The target is a DUF3293 domain-containing protein from Actinomycetota, and the binder is a nanobody, a single antibody domain that meets its target mainly through three loops, CDR1 to CDR3. Structures and binding effects alike in this document are computed predictions; nothing here was measured.

Target sequence: MSQDSTPHLPERPGGAVVLFGEPQIGADGDAWIYLATQITITVEGDQLSASQAVKRLGAPLHLVTAWNPGGERPTDLVNSQNNLLLQETLMEYTNQIWLAVGRDADSPHQEDGFAFAGVDRATAIAIGEEYRQVAIFELTEAQQIVLSCDSTWAVARPIP

Starting nanobody: QVQLQESGGGLVQAGGSLRLSCAASGSKFRRYIMGWYRQAPGKQRELVAVIGQVEAAYADSVKGRFTISRDNAKNTVYLQMDSLRPEDTAVYYCNAIPRRRRRREYWGQGTQVTVSS

Predicted starting complex, target first:
């Protein structure tokens, strides 16, 4: 969460629901902040929203980043190195991998990552945990879902 | 268990070029992400360039001047350094980084690059 002298924490996104568990609130790794993320997926040069990507590529899609592991803020090059490692790991599981960017709704903060298909939820969660992420995304025809990497909670909103 | 040996360092005038090589011995070279780091006197070691099987990334300070490449058949990674500046003076280290972060990464001994003004 980018925090300086001013910004409100994002409120619960419209239409959001708790799927299970007690989502992490009001701390680093806040579930509503993750859920509010604006996702762009690049497919053959086209920058697609979450719903456009699912329509074009099928569901489910998973998204993982290796940026900012453990909440640290390393240099952009170190974040890129982490993402190269993530990409190599994903290639062990699937050929269906696309560049993705997640942006905060209310700040210029963004993280580069990957969308991918053909990997089950449990494996996608394990990959996120390997790269010390609090949560990953799953996109379905109806929902953008945030799944905690410790598997203790999930939240969703209508797919944007 | 990978052993890395750098070569190609030396003294060069500003604006000049050098090509660093890093030969890897041991198994499974293609399973690693390869990187070049540098350390100038009194500074922390910093990542300069990194390459996987498909893509490479660079520090902003070297983009457009440095090119990392790899040759899996020769188990070698290269750093082509063009338009060198005095601030590029450092010991350059080759690094092999496993995909699984709990596995050991490996480092070469380093090679000195000195760019005179």
């Amino acid at each position: 969460m980018s925090q300086d002298s001013t910004p409100h924490l994002p409120e619960r996104p419209g239409g959001a629901v708790v799927l299970f568990g007690e989502p992490q609130i009001g701390a680093d790794g806040d579930a509503w902040i993750y859920l509010a993320t604006q996702i762009t997926i690049t497919v053959e040069g086209d920058q697609l929203s979450a719903s456009q990507a699912v329509k074009r590529l099928g569901a489910p899609l998973h998204l993982v980043t290796a940026w900012n592991p453990g909440g640290e803020r390393p240099t952009d090059l170190v974040n890129s190195q982490n993402n190269l490692l993530l990409q190599e790991t994903l290639m062990e599981y699937t050929n269906q991998i696309w560049l993705a960017v997640g942006r905060d709704a209310d700040s210029p903060h963004q993280e580069d990552g990957f969308a991918f298909a053909g990997v089950d939820r449990a494996t996608a969660i394990a990959i996120g945990e390997e790269y010390r992420q609090v949560a990953i995304f799953e996109l379905t025809e109806a929902q953008q879902i945030v799944l905690s990497c410790d598997s203790t909670w999930a939240v969703a909103r209508p797919i944007p | 268990q990978v052993q890395l040996q750098e070569s190609g360092g030396g003294l060069v005038q500003a604006g000049g070029s050098l090509r660093l090589s890093c030969a890897a011995s041991g198994s499974k070279f293609r399973r690693y992400i390869m990187g070049w780091y540098r350390q100038a006197p009194g500074k922390q070691r910093e990542l300069v360039a990194v390459i996987g099987q498909v893509e490479a990334a660079y520090a902003d300070s070297v983009k457009g001047r440095f090119t990392i490449s790899r040759d899996n058949a020769k188990n070698t990674v290269y750093l082509q350094m063009d338009s060198l500046r005095p601030e590029d003076t450092a010991v350059y280290y080759c690094n092999a980084i496993p995909r699984r972060r709990r596995r050991r990464e490996y480092w070469g001994q380093g090679t000195q690059v000195t760019v005179s003004s």

Residues are numbered sequentially along each chain, not by an antibody scheme.

The modelled nanobody sits on a helical surface of the target that offers two kinds of chemistry. One is greasy: L77, V78, L84 and L85, with the polar Q81 among them. The other is acidic: E88 and E92, with E130 nearby. The binder answers both. Its I33 (CDR1) rests on L84, L85 and E88; L47 (framework) covers L77, V78 and Q81; V50 (CDR2) meets Q81 and L84; and I97 (CDR3) touches Q81 and L85. Q53 (CDR2) hydrogen-bonds to E88 through its backbone. In CDR3, R99 and R100 form salt bridges with E92, while R101 hydrogen-bonds to E130 and lies against R132.

Each variant below is built on the current lead, the best design so far, and compared with it.

## I to V at position 33

Once the I33V variant is adopted, the binder is predicted to bind the target more tightly, and it becomes the current lead. The old isoleucine touches target residues L84, L85 and E88. The new valine keeps both leucines but gives up E88, and R100 elsewhere loses its salt bridge with E92. The contact list alone doesn't explain a gain; perhaps the smaller greasy side chain simply fits better against the leucines.

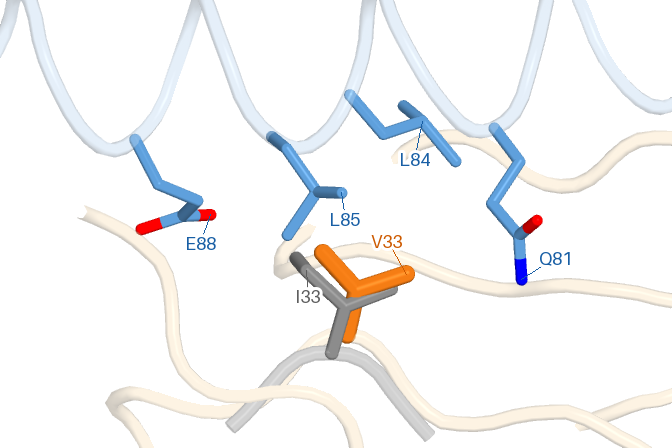
Close-up of I33V, with the old side chain in gray, the new one in orange and target residues Q81, L84, L85 and E88 in blue. Dashes in these pictures mark polar contacts in a single prediction; only those that persist from model to model count as bonds in the text.

## V to L at position 50, with R to L at position 101

Binding by the V50L, R101L variant is predicted to trail that of the current lead by a wide margin, so the lead stays. In the lead, V50 sits against target residues Q81 and L84, and the backbone of R101 hydrogen-bonds to E130. The model finds no reliable placement for the variant, so there are no new contacts to read. Leucine is bulkier than valine, and the 101 mutation removes a positive charge near an acidic residue. Either could hurt, and the pair can't be separated.

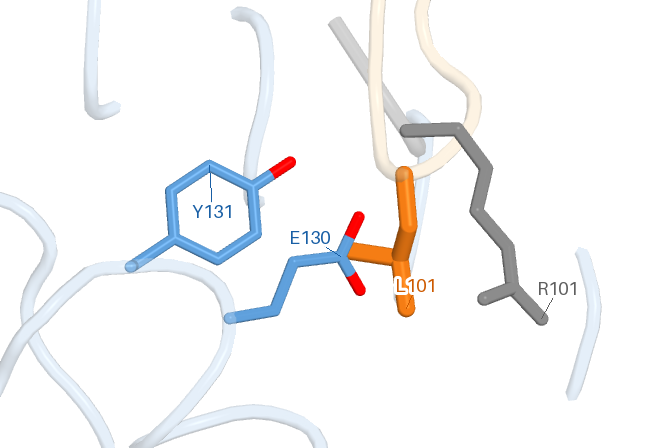
Close-up of R101L, laid onto the earlier design's pose, with target residues E130 and Y131.

## G to S at position 52, with V to Y at position 54

Introduce G52S and V54Y together and what you get is a predicted improvement in binding; both mutations enter the current lead. These CDR2 positions do little beforehand: G52 only grazes target residues L84 and E88, and V54 has no lasting contact. Afterward S52 rests on L84, and Y54 reaches E88 and M91. A large aromatic ring plausibly adds contact surface here, though the two mutations share the credit.

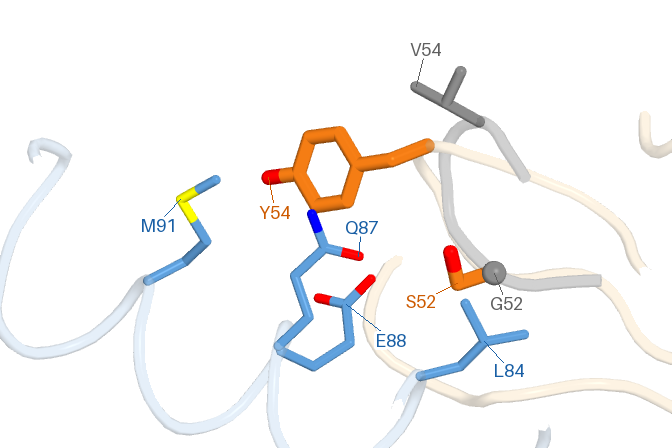
Close-up of G52S and V54Y, with target residues L84, Q87, E88 and M91.

## S to D at position 52, with Y to A at position 54

S52D with Y54A was evaluated for its effect on binding to the target, and the predicted call is strongly unfavorable. The current lead is unchanged. The mutations replace the serine on L84 and the tyrosine on E88 and M91, and no trustworthy placement emerges for the result. Aspartate brings a negative charge toward acidic E88, while alanine is too small to replace the tyrosine's contacts. Both are plausible causes, and their shares are unknown.

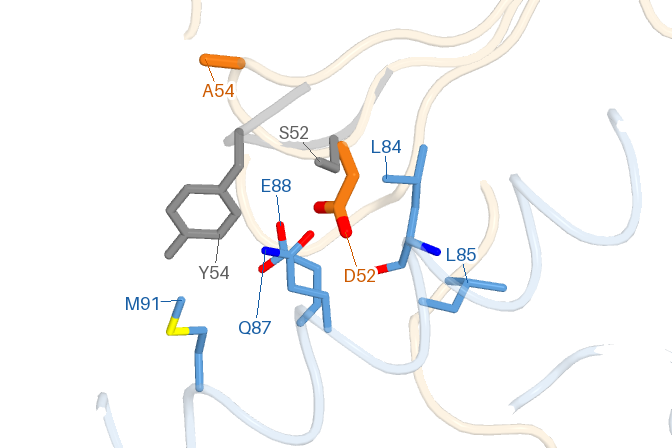
Close-up of S52D and Y54A, laid onto the earlier design's pose, with target residues L84, L85, Q87, E88 and M91.

## A to V at position 59

With A59V, the binder may well bind the target just as before, by this prediction, and the current lead is kept. Position 59, late in CDR2, makes only a glancing contact with target residue L77, and valine does no more than alanine did. The extra bulk apparently finds little to press against.

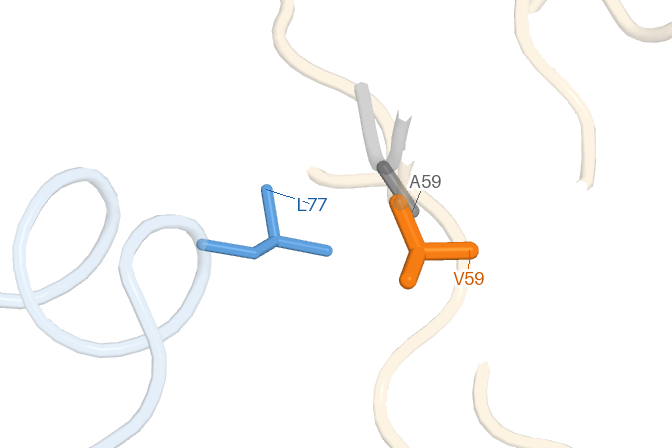
Close-up of A59V, with target residue L77.

## V to T at position 33, with E to D at position 55

Once the V33T, E55D variant is adopted, the binder is predicted to bind the target more loosely, so the current lead remains. V33 covers target residues L84 and L85, whereas T33 keeps only L85. E55 lies on L84, and the shorter D55 just brushes it. S52 gains contact with E88, but Q53 loses a hydrogen bond to the same residue. A polar threonine likely suits the leucines less well than valine, although D55 may contribute to the loss.

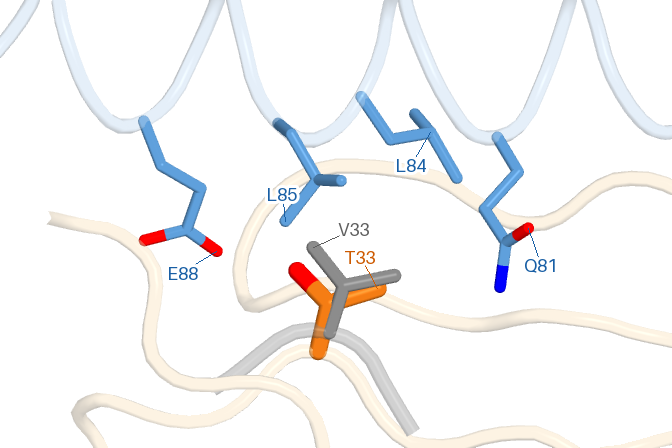
Close-up of V33T, with target residues Q81, L84, L85 and E88.

## V to Y at position 33, with Q to H at position 53

Binding by the V33Y, Q53H variant is predicted to fall far behind that of the current lead, which stands. The lead has V33 on target residues L84 and L85, and Q53 hydrogen-bonded to E88 through both backbone and side chain. The variant yields no dependable placement. Tyrosine is much larger than valine and may not fit where valine did; the histidine could also be at fault.

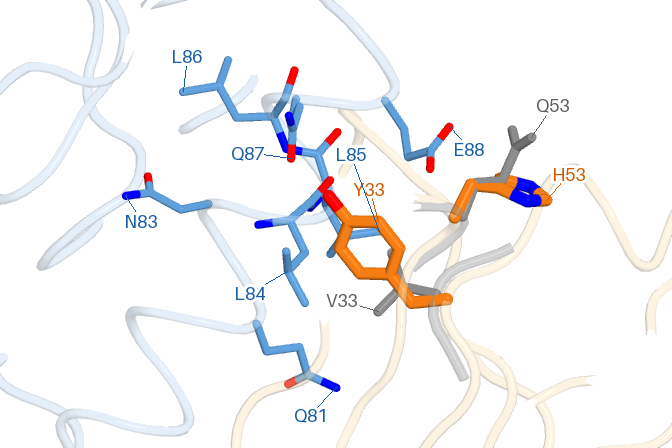
Close-up of V33Y and Q53H, laid onto the earlier design's pose, with target residues Q81, N83, L84, L85, L86, Q87 and E88.

## R to K at position 103

Introduce R103K and what you get is no predicted shift in binding, and the current lead is retained. This CDR3 residue has no lasting target contact as arginine or as lysine, and its positive charge is preserved, which fits the flat result. Elsewhere, R100 gains a salt bridge with target residue E130 while Q53 loses a hydrogen bond to E88.

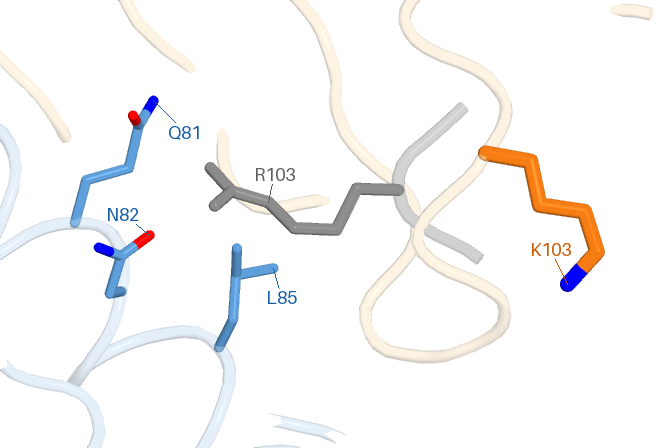
Close-up of R103K, with target residues Q81, N82 and L85.

## R to F at position 31, with S to H at position 52

R31F with S52H was evaluated for its effect on binding to the target, and the predicted call is heavily unfavorable; the current lead holds. R31, in CDR1, lies at the edge of target residues E88 and E92, and S52 rests on L84. The variant has no reliable modelled placement. Phenylalanine discards a positive charge beside two acids, and histidine is bulkier than serine, so either mutation may be responsible.

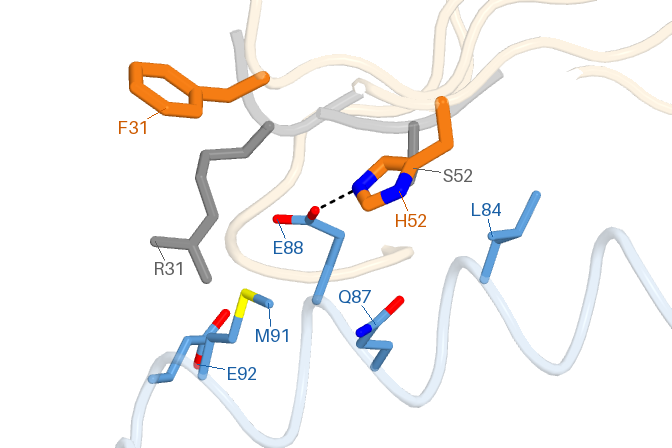
Close-up of R31F and S52H, with target residues L84, Q87, E88, M91 and E92.

## V to F at position 33, with R to I at position 99

With V33F and R99I, the binder may well bind the target far less avidly, the prediction suggests, and the current lead carries on. V33 contacts target residues L84 and L85; R99 contacts E88 and E92 and forms a salt bridge with E92. No new contacts can be trusted. Phenylalanine is greasy, like valine, but much larger, while isoleucine can't replace arginine's charge. The variant doesn't show which change matters more.

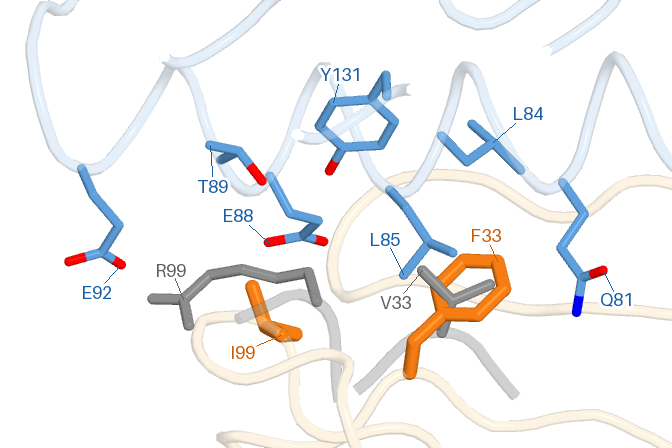
Close-up of V33F and R99I, with target residues Q81, L84, L85, E88, T89, E92 and Y131.

## R to G at position 31, with Y to M at position 54

Once the R31G, Y54M variant is adopted, the binder is predicted to bind the target more loosely, and the current lead keeps its place. G31 loses the slight contact R31 had with target residues E88 and E92. M54 still touches M91 but no longer E88, and Q53 drops a hydrogen bond to E88. Contact with E88 thus weakens on several fronts, a plausible reason for the decline, with neither mutation isolated.

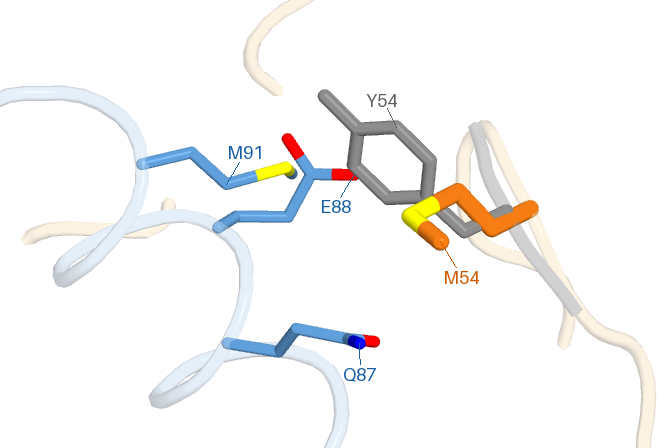
Close-up of Y54M, with target residues Q87, E88 and M91.

## S to Y at position 52, with R to K at position 103

Binding by the S52Y, R103K variant is predicted to trail that of the current lead by a large margin, leaving the lead in place. S52 rests on target residue L84, R103 has no steady contact, and the variant gives no dependable placement. Since R103K alone was predicted to be neutral, suspicion falls on S52Y. Tyrosine is probably too bulky for the space serine occupies.

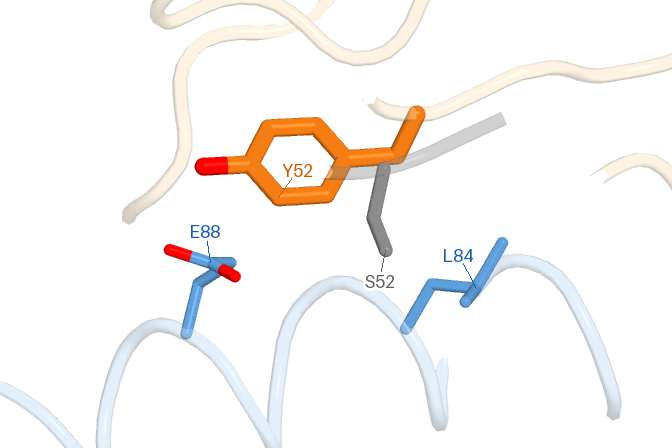
Close-up of S52Y, with target residues L84 and E88.

## V to N at position 33, with R to W at position 101

Introduce V33N and R101W and what you get is a large predicted decline in binding; the current lead is untouched. V33 sits on target residues L84 and L85, and the backbone of R101 hydrogen-bonds to E130. The variant's own contacts can't be read with confidence. Asparagine is polar where the target is greasy, and tryptophan swaps a charge for a bulky ring near an acid. The blame can't be divided.

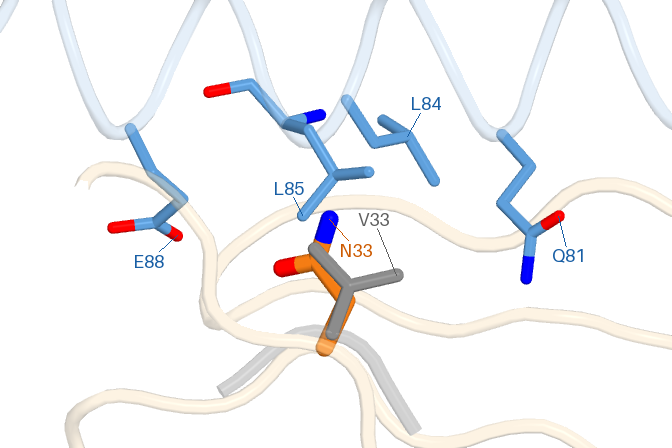
Close-up of V33N, laid onto the earlier design's pose, with target residues Q81, L84, L85 and E88.

## R to H at position 100

R100H was evaluated for its effect on binding to the target, and the predicted call is neutral, so the current lead is not replaced. R100 touches target residue E92 and forms a salt bridge with it. H100 gives that up and hydrogen-bonds to E130 instead. One polar contact with an acid replaces another, which may be why the balance holds.

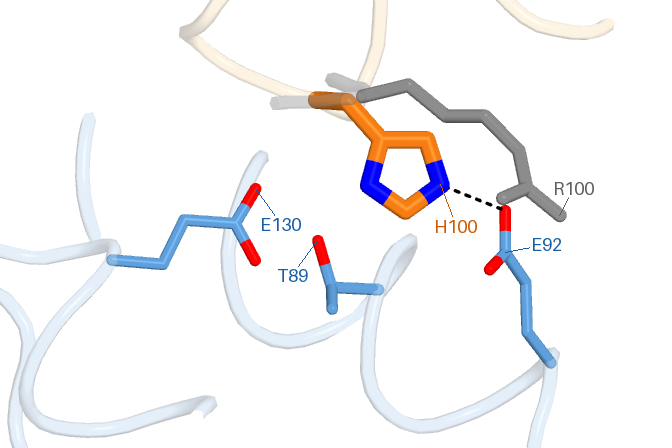
Close-up of R100H, with target residues T89, E92 and E130.

## A to D at position 57

With A57D, the binder may well bind the target more avidly, according to the prediction, and D57 joins the current lead. A57, in CDR2, only skims target residues L77 and S80. D57 settles against both and adds a hydrogen bond to S80. With no other mutation present, the gain belongs to this one, and the new polar contact is a likely reason.

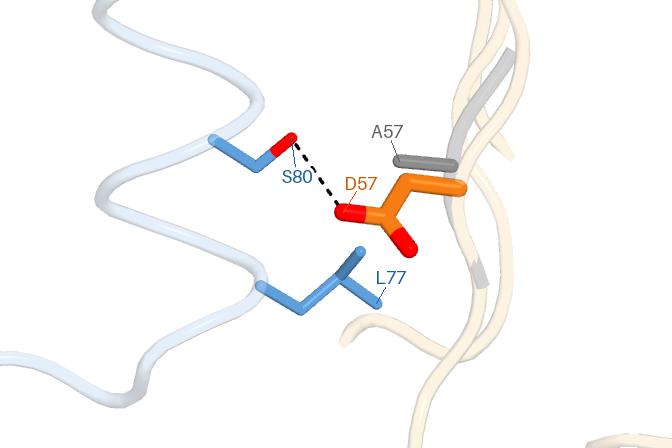
Close-up of A57D, with target residues L77 and S80.

## R to P at position 99

Once the R99P variant is adopted, the binder is predicted to bind the target about as before, and the current lead is kept. R99 contacts target residues E88 and E92 and forms a salt bridge with E92; P99 merely grazes E92. Meanwhile R100 comes to rest on E92, which may offset the loss. Position 99 therefore seems more forgiving than its contacts imply, at least for proline.

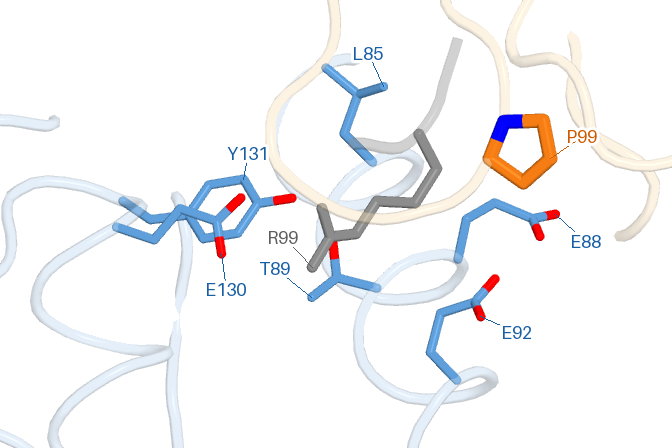
Close-up of R99P, with target residues L85, E88, T89, E92, E130 and Y131.

## E to Q at position 105

Binding by the E105Q variant is predicted to be far poorer than that of the current lead, which remains. Neither E105 nor Q105 has a steady target contact, yet the whole modelled placement of the binder shifts. Direct contacts don't explain this. The mutation removes a negative charge, so an indirect effect on the binder itself is possible, but that is only a guess.

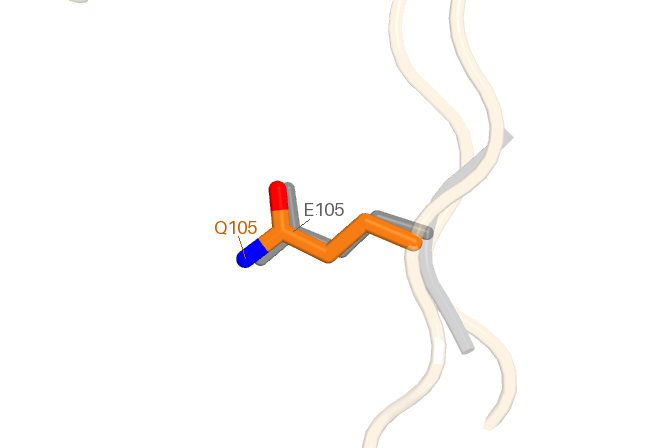
Close-up of E105Q, where no target residue is close enough to be drawn.

## E to G at position 55, with D to F at position 57

Introduce E55G and D57F and what you get is a predicted improvement in binding, and both mutations enter the current lead. E55 rested on target residue L84, which G55 barely meets. D57 contacted L77 and S80 and hydrogen-bonded to S80; F57 gives up L77 and that bond, but covers S80 and L84. The aromatic ring may repay the lost contacts with greasy surface on L84, though the pair is untested separately.

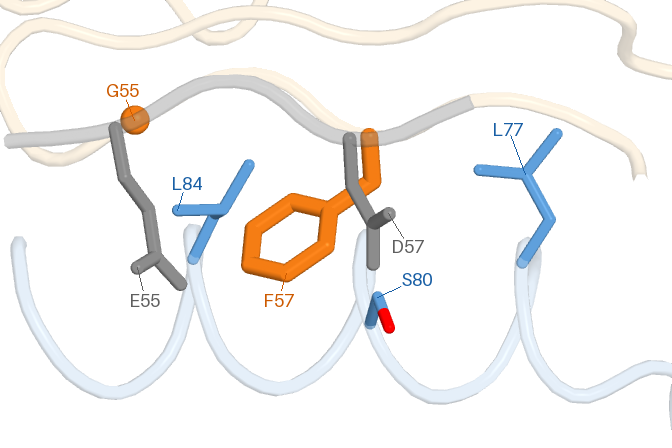
Close-up of E55G and D57F, with target residues L77, S80 and L84.

## What this target wants

This last lead is the best design overall, predicted to bind far better than the starting nanobody. It carries I33V, G52S, V54Y, E55G and A57F.

Final nanobody: QVQLQESGGGLVQAGGSLRLSCAASGSKFRRYVMGWYRQAPGKQRELVAVISQYGAFYADSVKGRFTISRDNAKNTVYLQMDSLRPEDTAVYYCNAIPRRRRRREYWGQGTQVTVSS

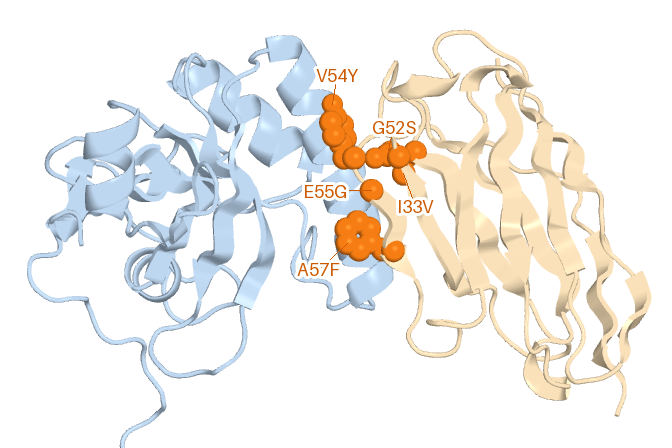
The whole final complex, with the target in pale blue, the binder in pale orange and the side chains that differ from the start as orange spheres.

The predictions favor a binder that matches the target's greasy patch and its acidic edge at once. At position 33, facing L84 and L85, they favor a compact, nonpolar valine. Threonine, asparagine, tyrosine and phenylalanine all accompany losses, though each arrived with a second mutation. L47, V50 and I97 complete the greasy contact in the final model.

In CDR2, a small serine at 52 looks best, and aspartate, histidine and tyrosine are best avoided, with tyrosine the most clearly implicated. Position 54 favors tyrosine, which lies against Q87 and E88 in the final model, over alanine or methionine. Position 57 rewards filling: aspartate helps by itself, and phenylalanine does better still alongside G55. Q53 is worth keeping for its hydrogen bond to E88.

Near E88, E92 and E130, positive charge is a sensible default. In the final model R31 pairs with E88 and R99 with E130. Yet single changes at 99, 100 and 103 are predicted to be neutral, so no one of these arginines seems indispensable. Finally, leave E105 alone: a residue without target contacts can still matter.